User: The target is the chloroplastic ATP synthase epsilon chain of Bigelowiella natans.

Target sequence: MKLKVKIAIPGKVVWENEVDEVNIQTTTGKIGILPNHAPIIATVETSVLRMKSDESQNPILMVISDGYLSLEKNSIFIATDRCILEDNINASKLEEDYKTALERYNNAEKPGKKYIANKALKRINACYEILSYRNND

Starting minibinder: MTKQEKKQGRKIALYAVNKLKASGEFTEENIARKLKKFANVFGDEELKDPNKTPKEIFKELEEEFKDDQ

The predicted pose of the binder on its target:
Amino acid sequence: MKLKVKIAIPGKVVWENEVDEVNIQTTTGKIGILPNHAPIIATVETSVLRMKSDESQNPILMVISDGYLSLEKNSIFIATDRCILEDNINASKLEEDYKTALERYNNAEKPGKKYIANKALKRINACYEILSYRNND
Amino acid sequence: MTKQEKKQGRKIALYAVNKLKASGEFTEENIARKLKKFANVFGDEELKDPNKTPKEIFKELEEEFKDDQ
């Protein structure tokens, strides 16, 4: 028995597959989901989404942005603004993007701009977490 | 989207608007923006029905899931 996972952004399903375990950061803490888990509805944070399949020794890793998760009947639906698959992480571009985001955060004159810059920093830090995991593998 | 996935999407929409209500941001504009986003994510045109106000759509969502408590 498996978890059916669908990850969507406005206008597009960006990832869909079956997995045996999902680990995700919510606003109330990290949760681990196995098949037959009780229903969940939660706000998810910008962080690393980790999924495992019994068919592979390597976890599936990606960055999701702030969003929402619904679990019911082994169906997990994640609605988010942005999803970055591990294979799409470019370390040199990431370093450039970090410098830009940090500069925007430090120079933000309005709370809205500071908030946007902080969200970008969180996404970039999550990307670094994935790269760090892969380098120690 | 399957029938189950549409139901899950509508539960997410209800949950998100309730958070606007709890944070004191429960305005027609904020509800509309949130519901339109989810309409586009889930492919659910009822969440942006032009013949209903955003608060009316929210009330219908509340009624739809009233018995899940």

All structures and binding effects here are a prediction model's presumably sensible guesses, not measurements.

What does K7R+K37W do to the binder?

Advisor: It is predicted to be helpful and becomes the running best. Binder Arg7 keeps the salt bridge to target Glu72. Trp37 trades lysine's salt bridge with target Asp81 for a hydrogen bond, and spreads over target Pro10, Tyr68, Ala79 and Thr80. That broader coverage probably drives the gain, though neither substitution is tested alone.

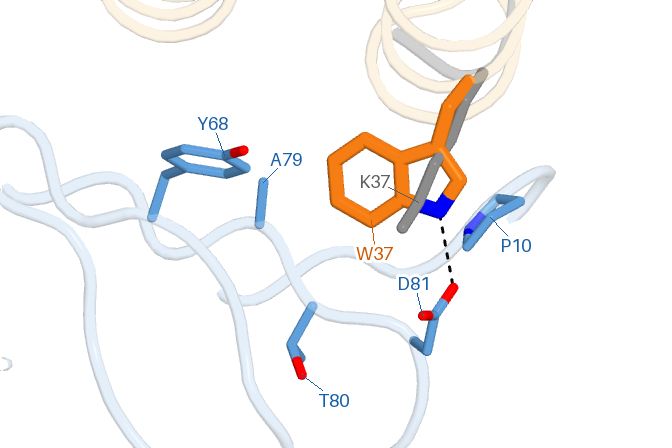
K37W beside target Pro10, Tyr68 and Asp81, with the old side chain gray, the new one orange and target residues blue. These views use one predicted model apiece and draw its polar contacts as dashes; the text goes by what most predictions agree on, which may be fewer bonds.

User: How does E5D+K19Q fare on top of that?

Advisor: The modelled interaction gets stronger, so both substitutions carry forward. The shorter Asp5 retains the salt bridge to target Lys6 while escaping the like charge of target Glu16. Gln19 hydrogen-bonds to target Thr43, which lysine only grazes. Either change could contribute.

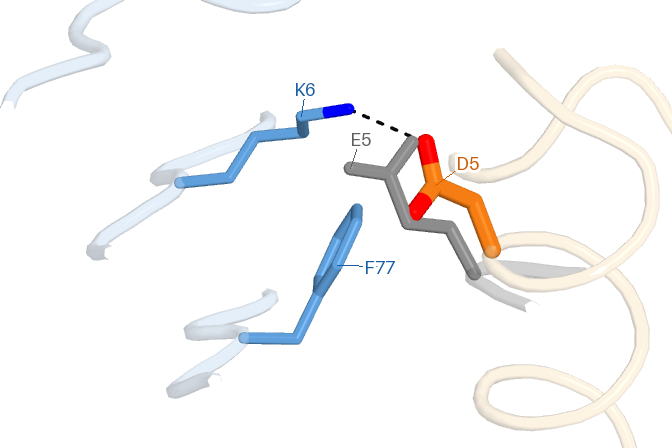
E5D with target Lys6 and Phe77.

User: What about Y15N+V41I?

Advisor: This mutant underperforms in silico and is set aside. Binder Tyr15 lies against target Ile41, Ala42 and Tyr68, whereas the small, polar Asn15 reaches only the first of these. The binder's new Ile41 exchanges contact with target Ile9 for Thr80, and the hydrogen bond to target Thr43 disappears. Losing the ring is a plausible cause, but the isoleucine may share the blame.

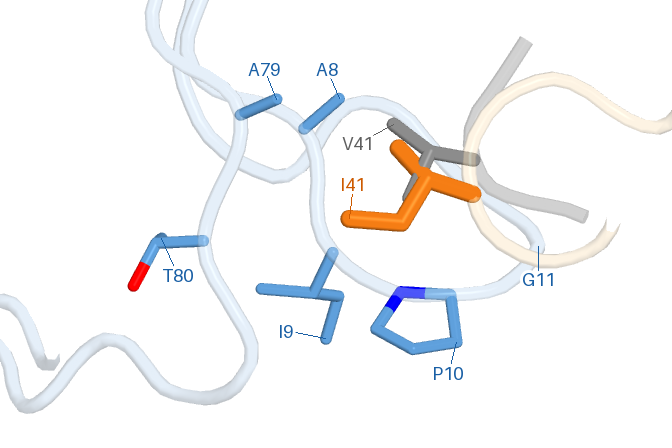
V41I among target Ala8, Ile9, Pro10, Ala79 and Thr80.

User: And K34M+F42L?

Advisor: The pair is predicted to be neutral, leaving the running best unchanged. Met34 gives up lysine's hydrogen bond to target Tyr68, and Leu42 keeps target Phe77 but loses Ala79. New contacts on the binder's first helix, from Gln8 and Ile12, may offset those losses.

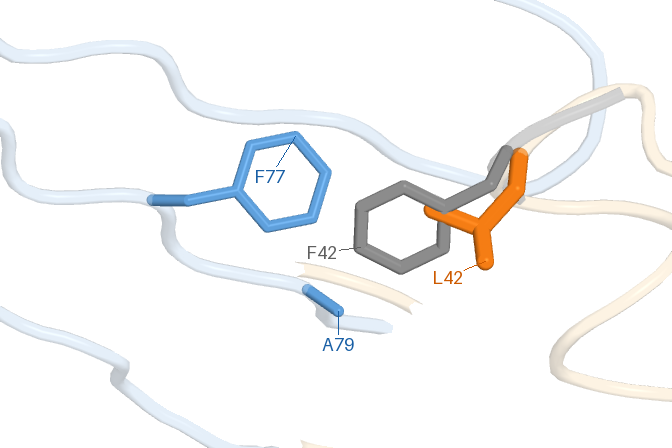
F42L with target Phe77 and Ala79.

User: What happens with Q19E+A22K?

Advisor: The modelled interaction stays about the same, and neither substitution is kept. Glu19 loses the hydrogen bond to target Thr43, suggesting that this bond is dispensable. Binder position 22 makes no lasting contact as either alanine or lysine.

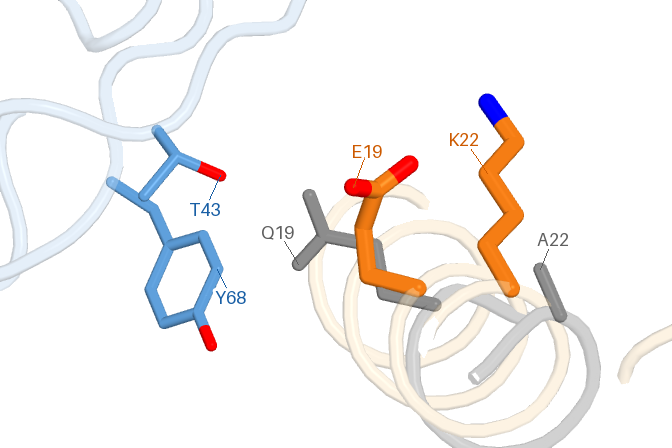
Q19E+A22K with target Thr43 and Tyr68.

User: How does W37F+F42I compare?

Advisor: It outperforms the running best in silico and replaces it. Phe37 cannot make tryptophan's hydrogen bond to target Asp81 and loses target Tyr68, yet still covers target Pro10, Ala79, Thr80 and Asp81. Ile42 stays against target Phe77 but releases Ala79, which binder Phe38 picks up. The smaller hydrophobic side chains may let the second helix settle better, though the contacts offer no clear explanation.

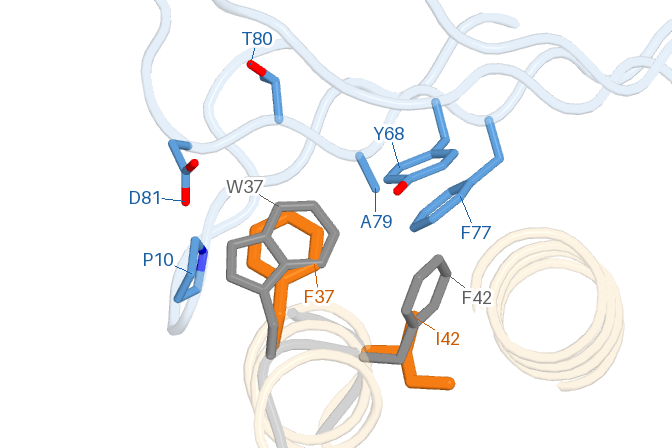
W37F+F42I with target Pro10, Phe77, Ala79 and Asp81.

User: What is the effect of Q8N+Y15V?

Advisor: It is predicted to be severely damaging and is dropped. Binder Gln8 hydrogen-bonds to the side chain of target Ser70 and the backbone of target Ser70 and Ser75. Asn8, a methylene shorter, makes none of these bonds. Val15 keeps target Ile41 but loses Ala42 and Tyr68. Shortening both side chains probably loosens the first helix's hold on the target's strands.

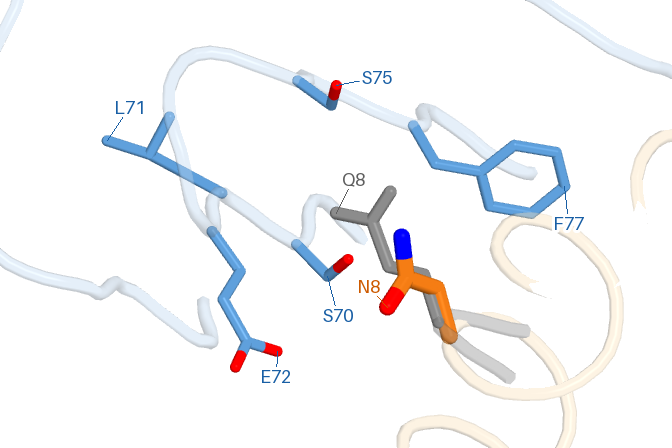
Q8N near target Ser70, Glu72, Ser75 and Phe77.

User: What about I12L+Y15F?

Advisor: This combination is predicted to be beneficial and becomes the running best. Leu12 meets target Tyr68, Leu69 and Ser70, just as isoleucine does. Phe15 preserves tyrosine's contacts with target Ile41, Ala42 and Tyr68, so the hydroxyl appears unnecessary. Elsewhere, binder Phe37 gains target Tyr68, while binder Arg7 loses its salt bridge. With the substituted positions keeping their partners, a subtly better fit is only an inference.

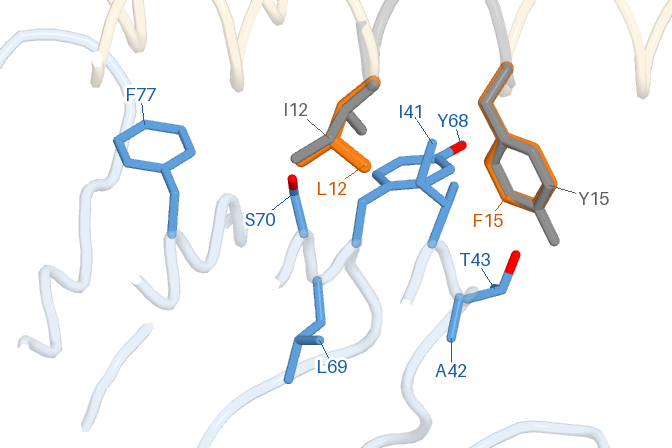
I12L+Y15F with target Ile41, Ala42, Tyr68, Leu69 and Ser70.

User: And G9I+F38P?

Advisor: The modelled interaction gets much weaker, so the running best stands. Ile9 rests on target Phe77, which glycine hardly reaches, but Pro38 abandons phenylalanine's contacts with target Tyr68 and Ala79. Proline also lacks the backbone hydrogen that helps hold a helix together. It may distort the second helix, although crowding from Ile9 cannot be excluded.

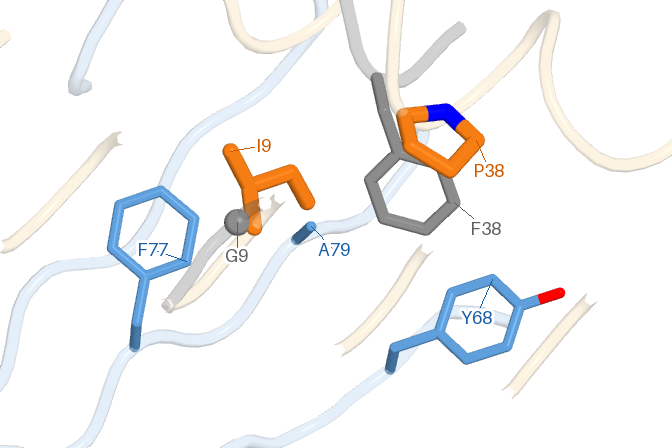
G9I+F38P with target Tyr68, Phe77 and Ala79.

User: How does L12A+N40D do?

Advisor: It is predicted to be tolerated, with no gain, and is not adopted. Ala12 loses most of leucine's contact with target Tyr68, Leu69 and Ser70, perhaps offset by binder Arg7 regaining its salt bridge to target Glu72. Asp40, like asparagine, touches target Pro10 and bonds to target Gly11. That hydrogen bond joins backbone to backbone, which may explain why it survives the new side chain.

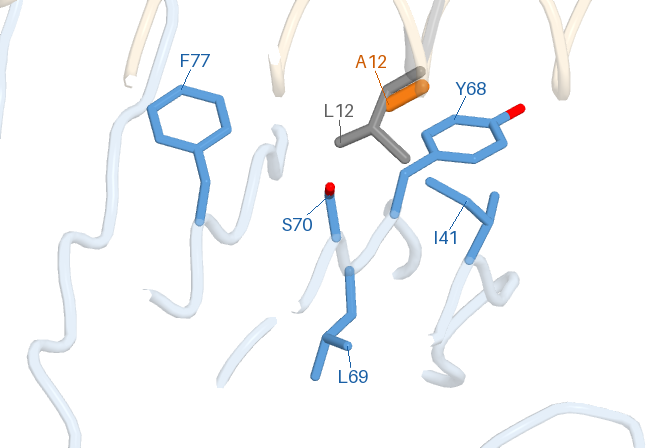
L12A with target Ile41, Tyr68, Leu69 and Ser70.

User: What does Q4K+F38V do?

Advisor: This mutant is predicted to be harmful and is discarded. Binder Gln4 only brushes target Glu72, whereas Lys4 hydrogen-bonds to target Ser75. However, Val38 loses target Tyr68 and Ala79, and binder Gln8 loses its bond to the backbone of target Ser70. Both mutants that replace Phe38 suffer, suggesting that its ring matters, though each carries another substitution.

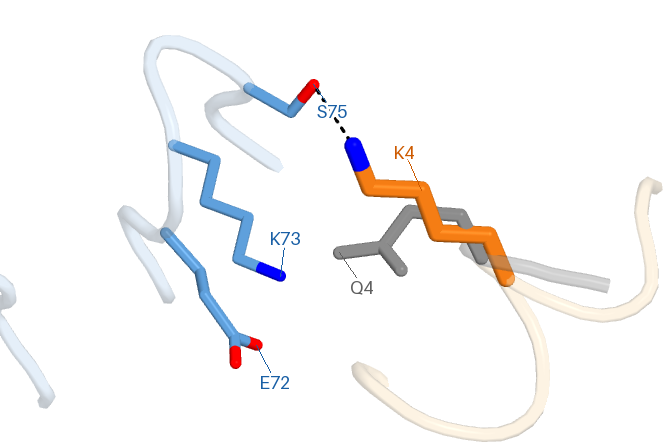
Q4K beside target Glu72, Lys73 and Ser75.

User: What about F37T+N40V?

Advisor: It underperforms the running best in silico and is not kept. Thr37 hydrogen-bonds to target Asp81 but lacks the ring's reach to target Pro10 and Tyr68. Val40 touches target Gly11 and Lys12, giving up target Pro10 and the backbone bond to Gly11. A poorer grip on this target loop seems to outweigh the new polar contact.

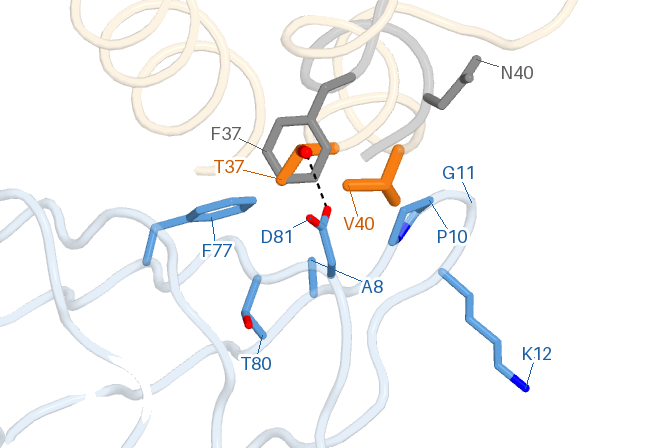
F37T+N40V with target Pro10, Gly11, Lys12 and Asp81.

User: How does L12A+Q19E fare?

Advisor: It is predicted to be harmless but no improvement, so the running best remains. Ala12 again withdraws from target Tyr68, Leu69 and Ser70 as binder Arg7 recovers its salt bridge. This time Glu19 keeps the hydrogen bond to target Thr43. Both alanine mutants imply that position 12 matters less than its contacts would suggest.

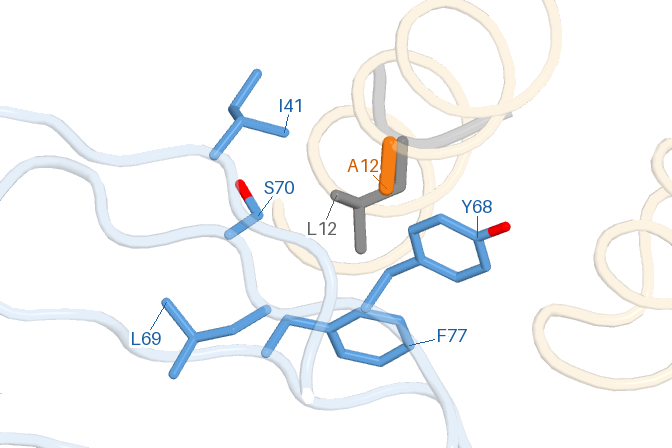
L12A near target Tyr68, Leu69, Ser70 and Phe77.

User: And Q8D+V41Y?

Advisor: The pair is predicted to be strongly deleterious and is rejected. The binder cannot be placed reliably on the target, so its new contacts are unknown. Aspartate may be too short to replace glutamine's bonds to target Ser70 and Ser75, and it would bring negative charge near target Glu72. Tyrosine may be too large for valine's spot among target Ala8, Ile9, Pro10, Phe77 and Ala79.

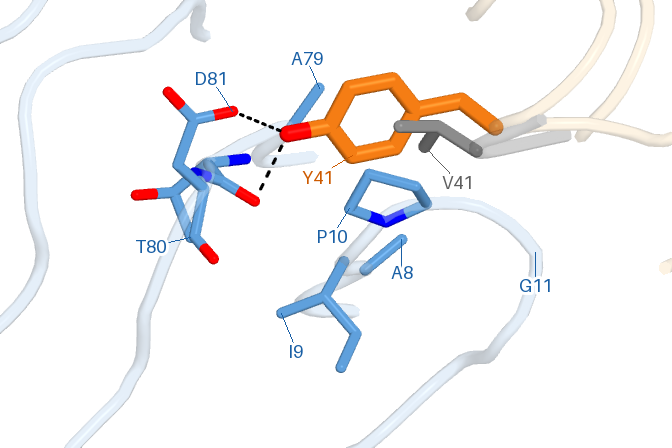
V41Y with target Ala8, Ile9, Pro10 and Ala79.

User: What happens with Q8Y+N40T?

Advisor: The mutant roughly matches the running best in silico and does not displace it. Tyr8 loses glutamine's hydrogen bonds but lies against target Glu72, Ser75 and Phe77, so ring contact can apparently stand in for them. Thr40 preserves both the contact with target Pro10 and the backbone bond to target Gly11.

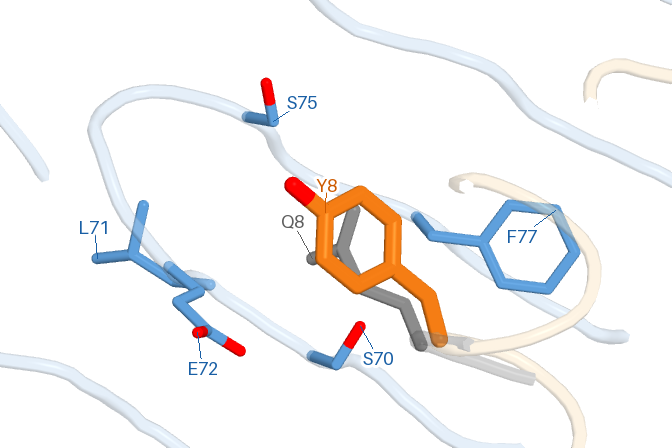
Q8Y beside target Ser70, Glu72, Ser75 and Phe77.

User: What about L12W+F37R?

Advisor: It is predicted to be highly damaging and is not carried forward. No trustworthy arrangement of the complex emerges, so any explanation is tentative. Tryptophan may overfill leucine's space by target Tyr68, Leu69 and Ser70. Arginine puts a flexible, charged group where binder Phe37 covers a largely nonpolar patch that includes target Pro10, Tyr68 and Ala79.

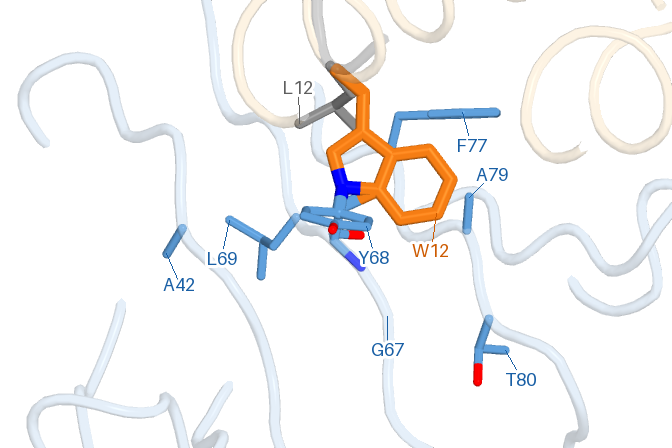
L12W with target Tyr68, Leu69 and Phe77.

User: Which design is best overall?

Advisor: It is the one carrying E5D+K7R+I12L+Y15F+K19Q+K37F+F42I, which far outperforms the start in silico and has a confidently predicted interface.

Its sequence: MTKQDKRQGRKLALFAVNQLKASGEFTEENIARKLKFFANVIGDEELKDPNKTPKEIFKELEEEFKDDQ

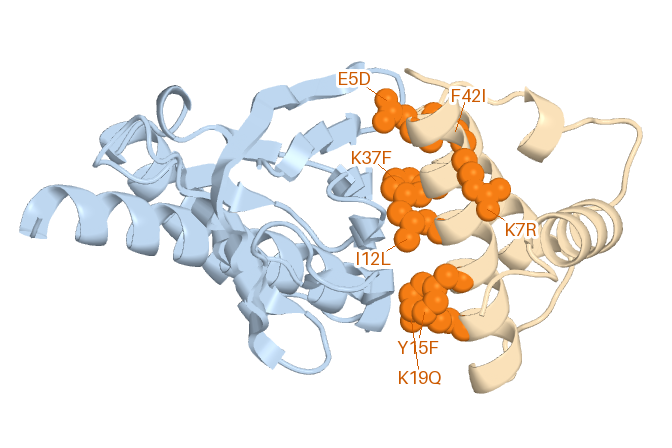
The whole final complex, with the target pale blue, the binder pale orange and side chains that differ from the start as orange spheres.

User: What does this target want from a binder?

Advisor: The predictions favor two helices laying hydrophobic side chains over the target's strands, around Ile41, Tyr68, Phe77 and Ala79, and over its loop residue Pro10. Aromatic rings at binder positions 15, 37 and 38 appear to carry much of the interface, with phenylalanine suiting each. Valine fits position 41 and isoleucine fits 42. Leucine suits 12, although alanine is tolerated.

Around this core, the predictions favor aspartate at binder position 5, paired with target Lys6 and clear of target Glu16. Position 8 seems to need reach, from either a hydrogen-bonding glutamine or a tyrosine ring. Position 40 accepts asparagine, aspartate or threonine, all of which keep the backbone bond to target Gly11. The salt bridge to target Glu72 and the hydrogen bonds to target Thr43 and Asp81 look optional.

Because the substitutions come in pairs, individual blame is uncertain. Still, the predictions favor avoiding small side chains at binder positions 15 and 38, short polar ones at 8, threonine or arginine at 37, valine at 40, very bulky rings at 12 and 41, and proline within the second helix.